The binder covers a surface made of strands and neighboring loops on an invasion associated locus B family protein from Reyranella. Nothing here comes from a binding experiment: structures and outcomes alike are computed.

Target sequence: MVVKSVLAGLCLAGLSSMAMAQGDPQPYGKGFDSWNFSRVKEASGVTNCRAFRRVGGRDDIMAMRTDGYSYLSVRAEGRNGKFPKSIVVPLREPANGMQWDITIAADGKRMWVALPPAAIEIIAAKGGYSMLLGGSEDRDDVNLGKSAPAAWKRVKECVVASGG

Starting minibinder, 85 residues: MRRFEYELEAKPGMTHEEAIPELLNKGLKEAEKHGPELKPGEVIELIIKIKSKGKLYTLNVRVERTKSNRLIAVAELDIEEIEES

The binder's first helix supplies much of the initial interface, laying I20, P21 and L24 against target W112 and pairing E22 with target R65. Its fourth strand meets target W100, D101 and A105. Each round mutates the best design so far, the current lead, and is compared with it.

## Round 1: K11Y

K11Y, in the loop before the first helix, is predicted to be harmful. The lysine rests against target A43 and S44. The tyrosine variant cannot be placed reliably on the target, so the structural cause is unclear, and K11 stays.

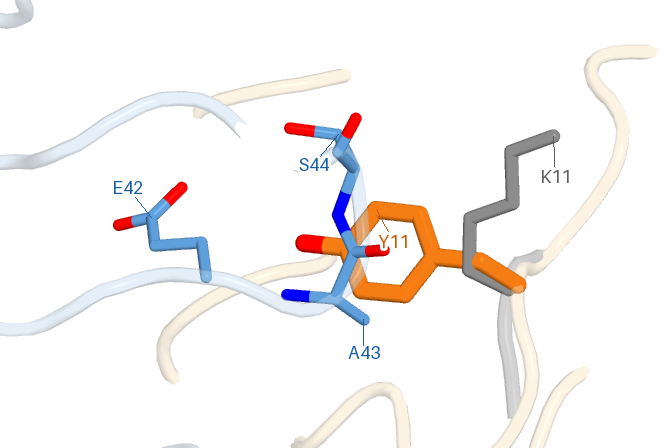
K11Y overlaid on the earlier pose, with the old side chain gray, the new one orange, and target E42, A43 and S44 blue. Each close-up shows one of several predicted models, with close polar atoms joined by dashes; the text goes by what most predictions agree on, which may be fewer bonds.

## Round 2: N25I

N25I, in the first helix, is predicted to boost binding greatly. Asparagine contacts target Y69, while isoleucine reaches target R65 as well. The binder shifts, bringing its L28 and K29 against target Y69 and giving up the P21 backbone hydrogen bond to that tyrosine. A nonpolar side chain probably suits the aromatic ring and the arginine's aliphatic stem better than an amide does. This becomes the current lead.

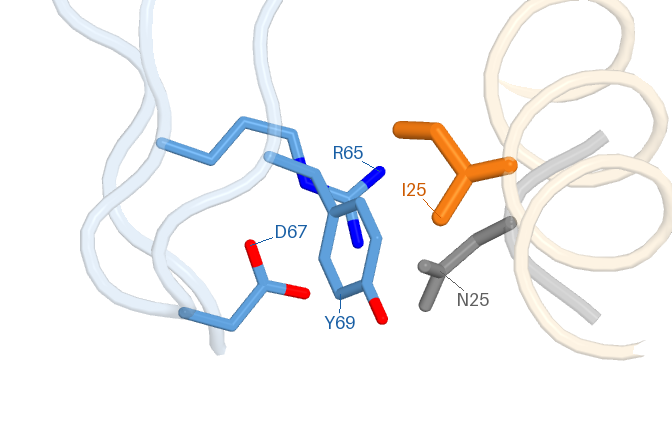
N25I with target R65, D67 and Y69.

## Round 3: M14I

The loop mutation M14I is strongly disfavored by the calculation and is dropped. Methionine only grazes target A43, but with isoleucine that contact fades, the binder moves, and its E18 loses a hydrogen bond to the target A43 backbone. The branched side chain may disturb a loop that positions the helix.

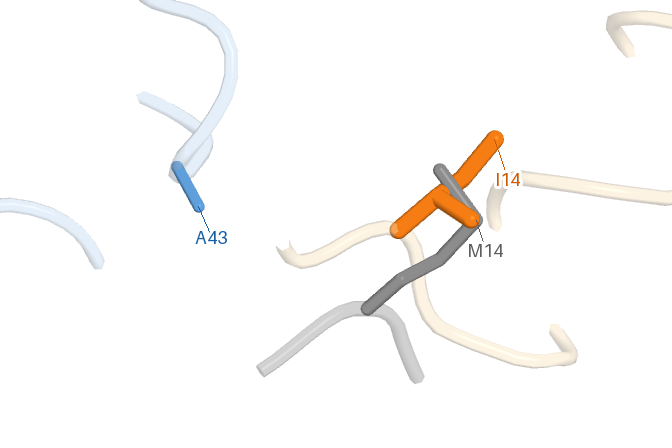
M14I with target A43.

## Round 4: A31V, A73S and V74K

Together, A31V in the helix and A73S and V74K in the fourth strand are predicted to be helpful. V31 loses alanine's faint contact with target W100, S73 brushes target D101 in addition to I102 and T103, and K74 just reaches target S86. These marginal contacts do not explain the gain, and no single mutation can take the credit. All three are carried forward.

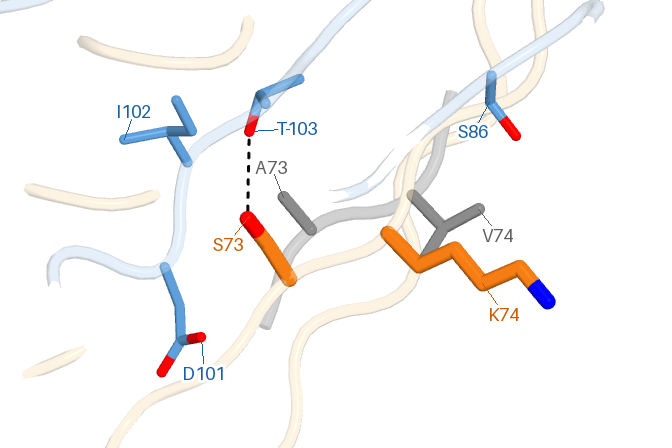
A73S and V74K with target S86, D101, I102 and T103.

## Round 5: P21V

The calculation favors P21V, which joins the current lead. Proline contacts target Y71 and W112, and valine keeps only Y71. However, binder E17 now lies against target W112, and binder S73 hydrogen bonds to the target I102 backbone. Replacing proline restores a backbone NH within the helix, which may let it settle better.

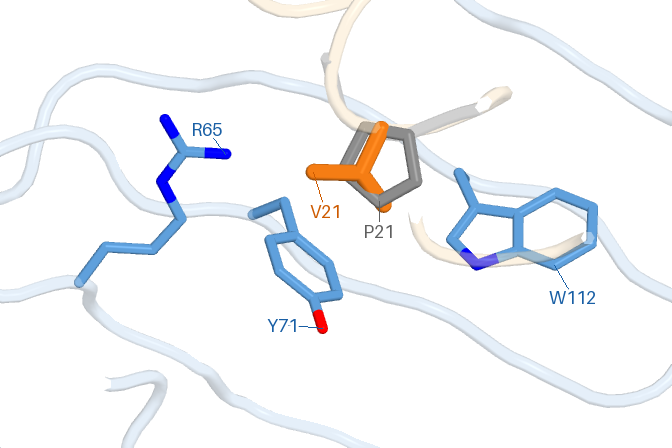
P21V with target R65, Y71 and W112.

## Round 6: K74V

K74V is predicted to be harmless but brings no gain, so lysine stays. Neither side chain holds a consistent target contact from this strand position, which probably explains why losing the charge matters so little.

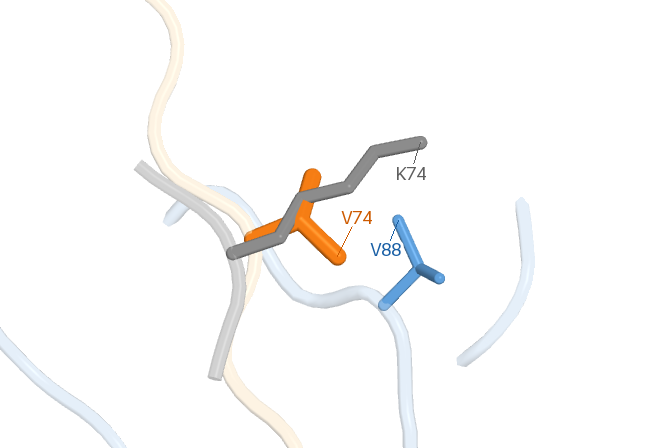
K74V with target V88.

## Round 7: L24P

Predicted binding is essentially unchanged by L24P, and it is not adopted. Leucine contacts target T103, I104, W112, V113 and A114, whereas proline meets only T103 and A105. Neighbors may compensate for a residue that usually strains a helix: binder V21 gains target W112, and binder L28 trades target Y69 for D101 and a backbone hydrogen bond to T103.

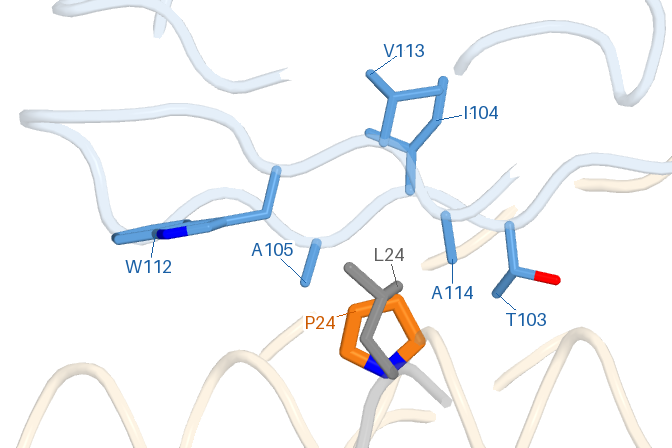
L24P with target T103 to A105 and W112 to A114.

## Round 8: L28A

L28A comes out neutral in the calculation, leaving the current lead as it is. Leucine leans on target Y69, while alanine only skims target T103 and A114. The leucine's packing seems dispensable at this stage.

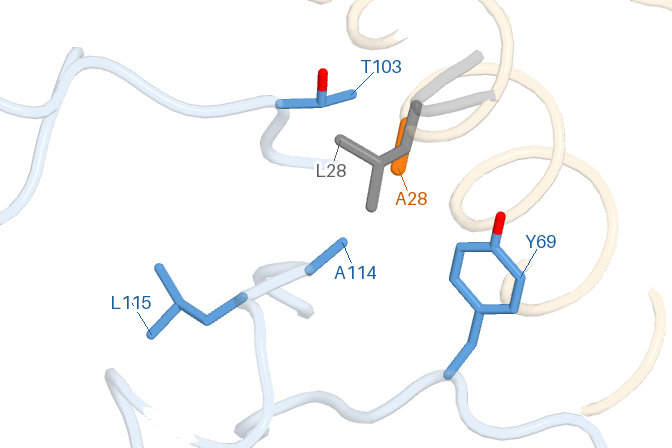
L28A with target Y69, T103, A114 and L115.

## Round 9: E18R

E18R, early in the helix, is predicted to diminish binding sharply. Glutamate sits close to target E42, so reversing its charge looks attractive, but it also hydrogen bonds to the target A43 backbone. Arginine contacts target Q22 and E42 without making that bond. The bond may be worth more than relief from repulsion, and E18 stays.

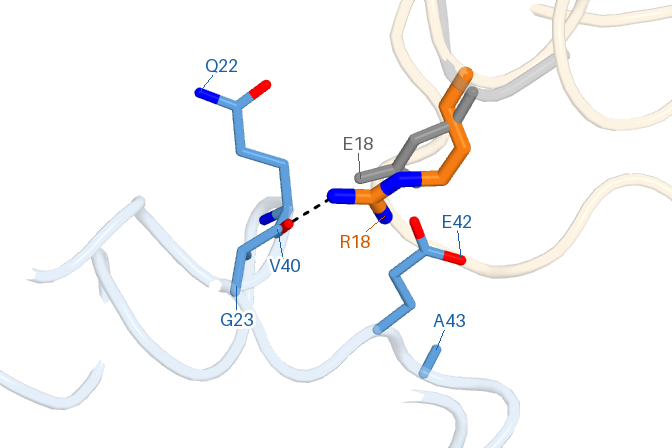
E18R with target Q22, E42 and A43.

## Round 10: G27S

G27S is neither favored nor disfavored by the calculation and is not kept. Glycine has no lasting target contact, and serine adds a hydrogen bond from the helix to target T103. That bond may merely repay the cost of taking both partners away from water.

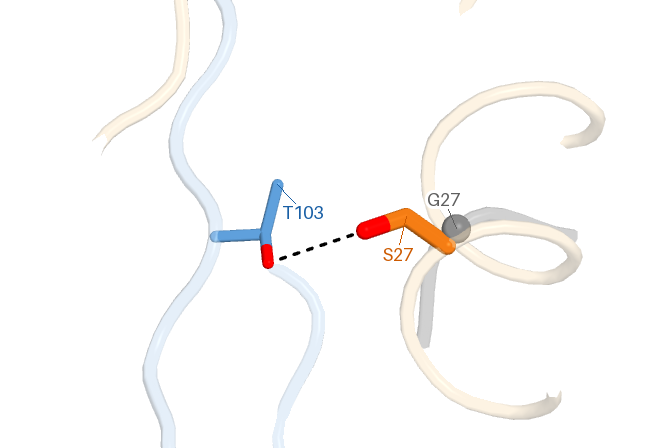
G27S with target T103.

## Round 11: I25F

I25F is predicted to diminish binding, so isoleucine remains. The ring keeps the contacts with target R65 and Y69 and extends to S70, Y71 and A114, while binder E76 picks up target K85. Despite this wider reach, the site appears to suit a compact hydrophobic group better than a bulky aromatic one.

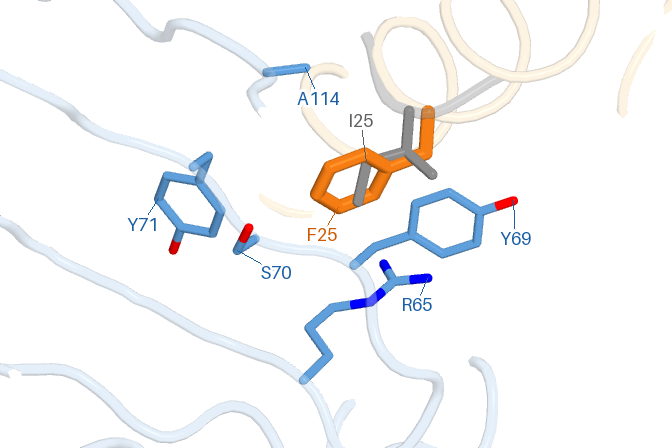
I25F with target R65, Y69, S70, Y71 and A114.

## Round 12: H16E, I25F and L28Q

The helix combination H16E, I25F and L28Q is predicted to be very harmful and is discarded. H16E replaces a hydrogen bond to target D107 with a nearby like charge. F25 spreads out as before, and Q28 leaves target Y69 to hydrogen bond with T103 and touch A114. Repulsion at binder position 16 plausibly adds to the penalty seen for I25F alone, but the effects of H16E and L28Q cannot be separated.

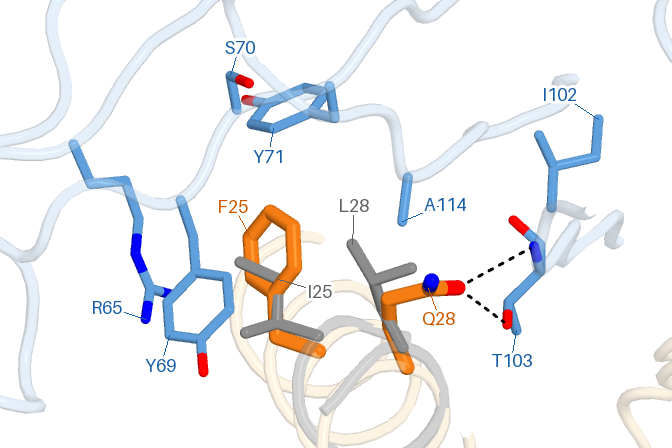
I25F and L28Q with target R65, Y69, Y71, T103 and A114.

## Round 13: M14E, I20L and I79N

The calculation strongly disfavors M14E, I20L and I79N together, and none is kept. In the loop, E14 rests on target A43. In the helix, L20 retains target W112, and in the strand, N79 loses a glancing contact with target D107. The binder also shifts and loses its H16 hydrogen bond to target D107. That may account for some of the damage, though it cannot be traced to one mutation.

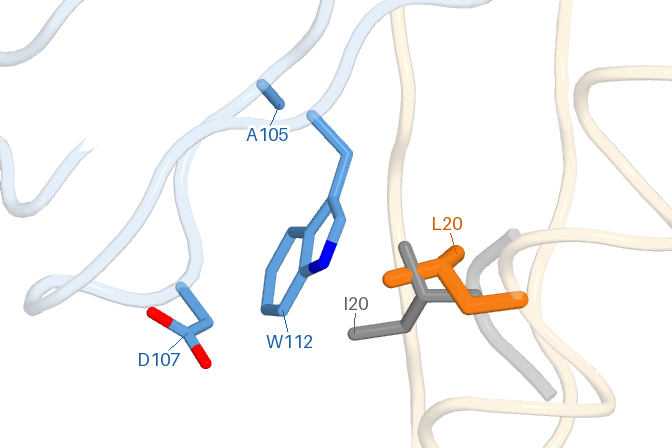
I20L with target A105, D107 and W112.

## Round 14: I20S

I20S is predicted to be harmful and is set aside. Both residues touch target W112, but a small polar serine presumably covers the indole ring less effectively than isoleucine does.

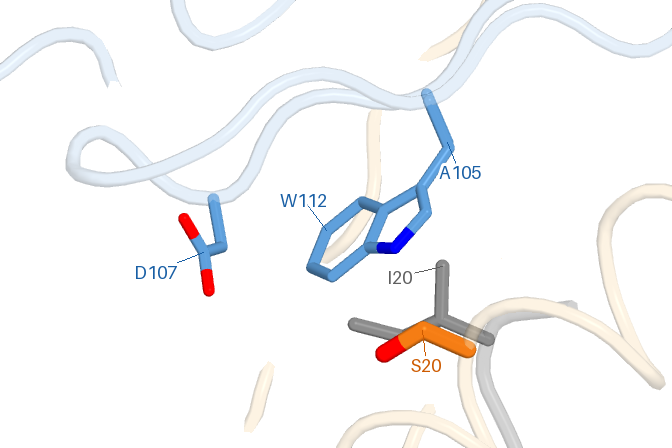
I20S with target A105, D107 and W112.

## Round 15: E76M

E76M, in the fourth strand, is predicted to make no appreciable difference, and glutamate stays. Neither residue engages the target consistently in this comparison, which fits the indifference to charge.

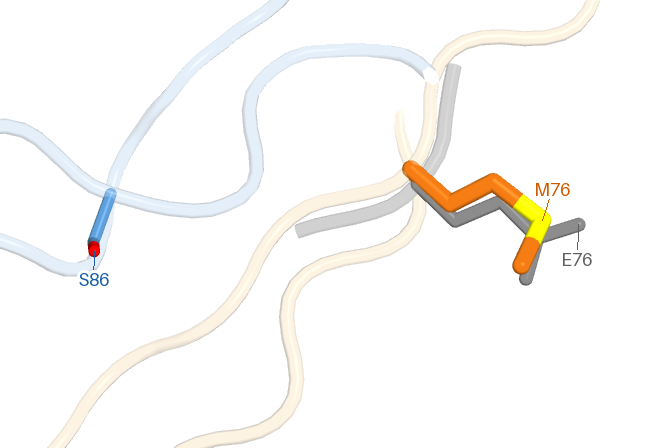
E76M with target S86.

## Round 16: A75L

A75L is predicted to boost binding and enters the current lead. Alanine scarcely reaches target T103 and I104, whereas leucine sits against both and makes a backbone-to-backbone hydrogen bond with target I87. The larger side chain may anchor the fourth strand where it can pair with the target's strand. Binder L24 also gains a backbone hydrogen bond to target T103, binder L28 moves from target Y69 to D101 and I102, and binder S73 loses its bond to target I102.

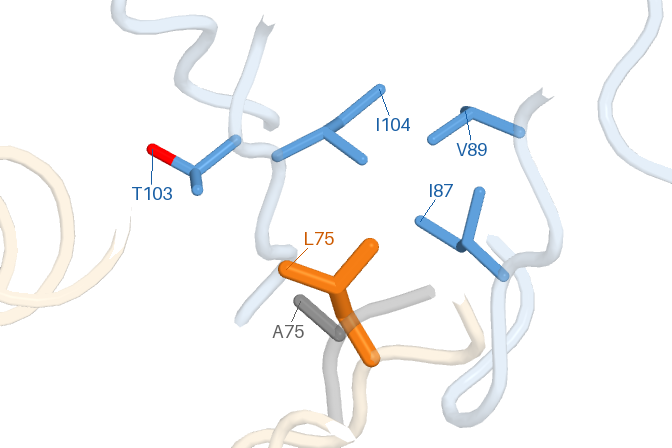
A75L with target I87, V89, T103 and I104.

## Round 17: L71F

L71F, on the same strand, is heavily disfavored by the calculation, so leucine is retained. By now it lies against target L91 and E93, with backbone hydrogen bonds to target L91 and N96. Phenylalanine loses all of this and only brushes target D101. The binder shifts, pulling its L24 off target T103 and I104. The ring probably cannot fit while the backbones stay paired.

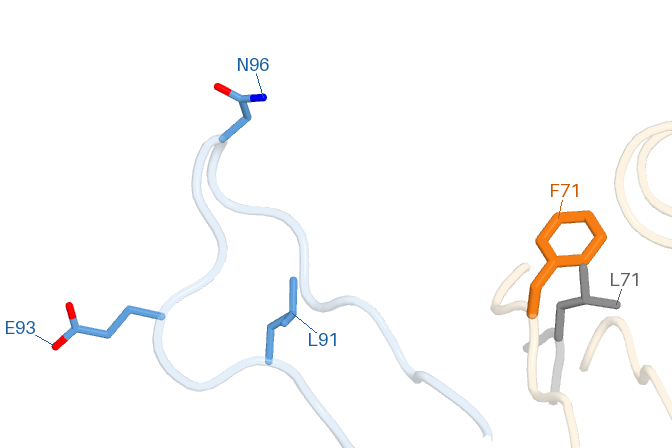
L71F with target L91, E93 and N96.

## Round 18: K29Y

K29Y is predicted to diminish binding and is not carried forward. From the helix, lysine lies against target Y69, which the new tyrosine hardly touches. A flexible chain may follow that ring more easily than a second rigid ring can.

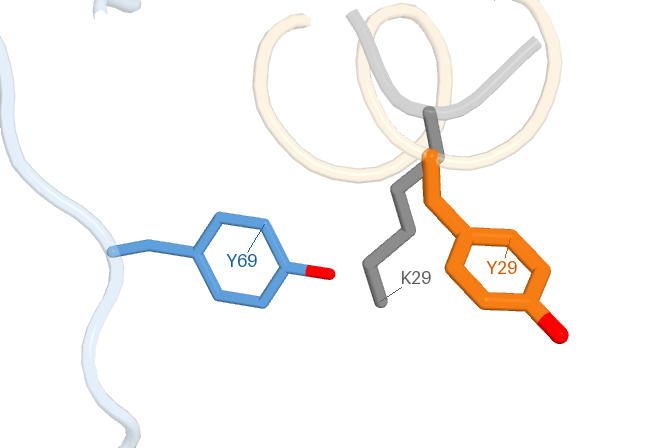
K29Y with target Y69.

## What this target wants

The best design overall carries P21V, N25I, A31V, A73S, V74K and A75L. The calculation favors it strongly over the start and models its interface with confidence.

Final sequence: MRRFEYELEAKPGMTHEEAIVELLIKGLKEVEKHGPELKPGEVIELIIKIKSKGKLYTLNVRVERTKSNRLISKLELDIEEIEES

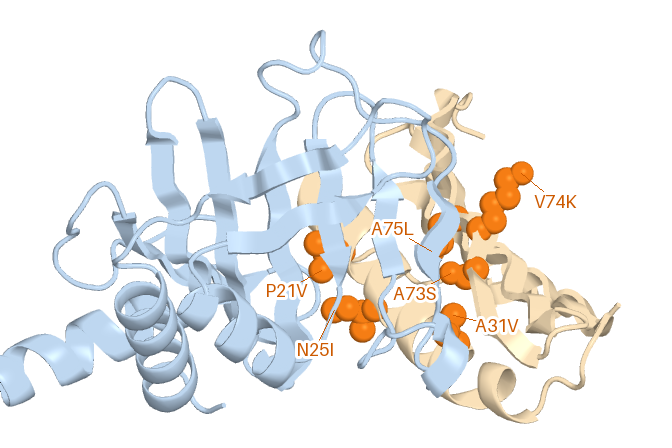
The final complex, with the target pale blue, the binder pale orange, and side chains that differ from the start as orange spheres.

The predictions favor a helix that presents medium-sized aliphatic side chains to the target's aromatics: I20 on target W112, V21 on target Y71, and I25 on target Y69 and R65, with the flexible K29 alongside. Polar contacts border this patch. Binder H16 and E18 hydrogen bond to target D107 and the A43 backbone, respectively, while binder E17 and E22 form salt bridges with target R50 and R65, although neither bridge is tested by mutation.

They also favor a fourth strand paired with the target's backbone, joining binder L71, S73 and L75 to target L91, V89 and I87. Leucine suits both ends of this stretch. Binder positions 24, 27, 28, 74 and 76 tolerate the single substitutions that were set aside, though all those comparisons precede A75L.

The calculation disfavors aromatic replacements at binder positions 11, 25, 29 and 71, serine at 20, arginine at 18, and isoleucine in place of M14. Added contacts alone do not ensure a predicted gain. The side chains it favors appear to be those that fit while preserving the hydrogen bonds that position the helix and strand.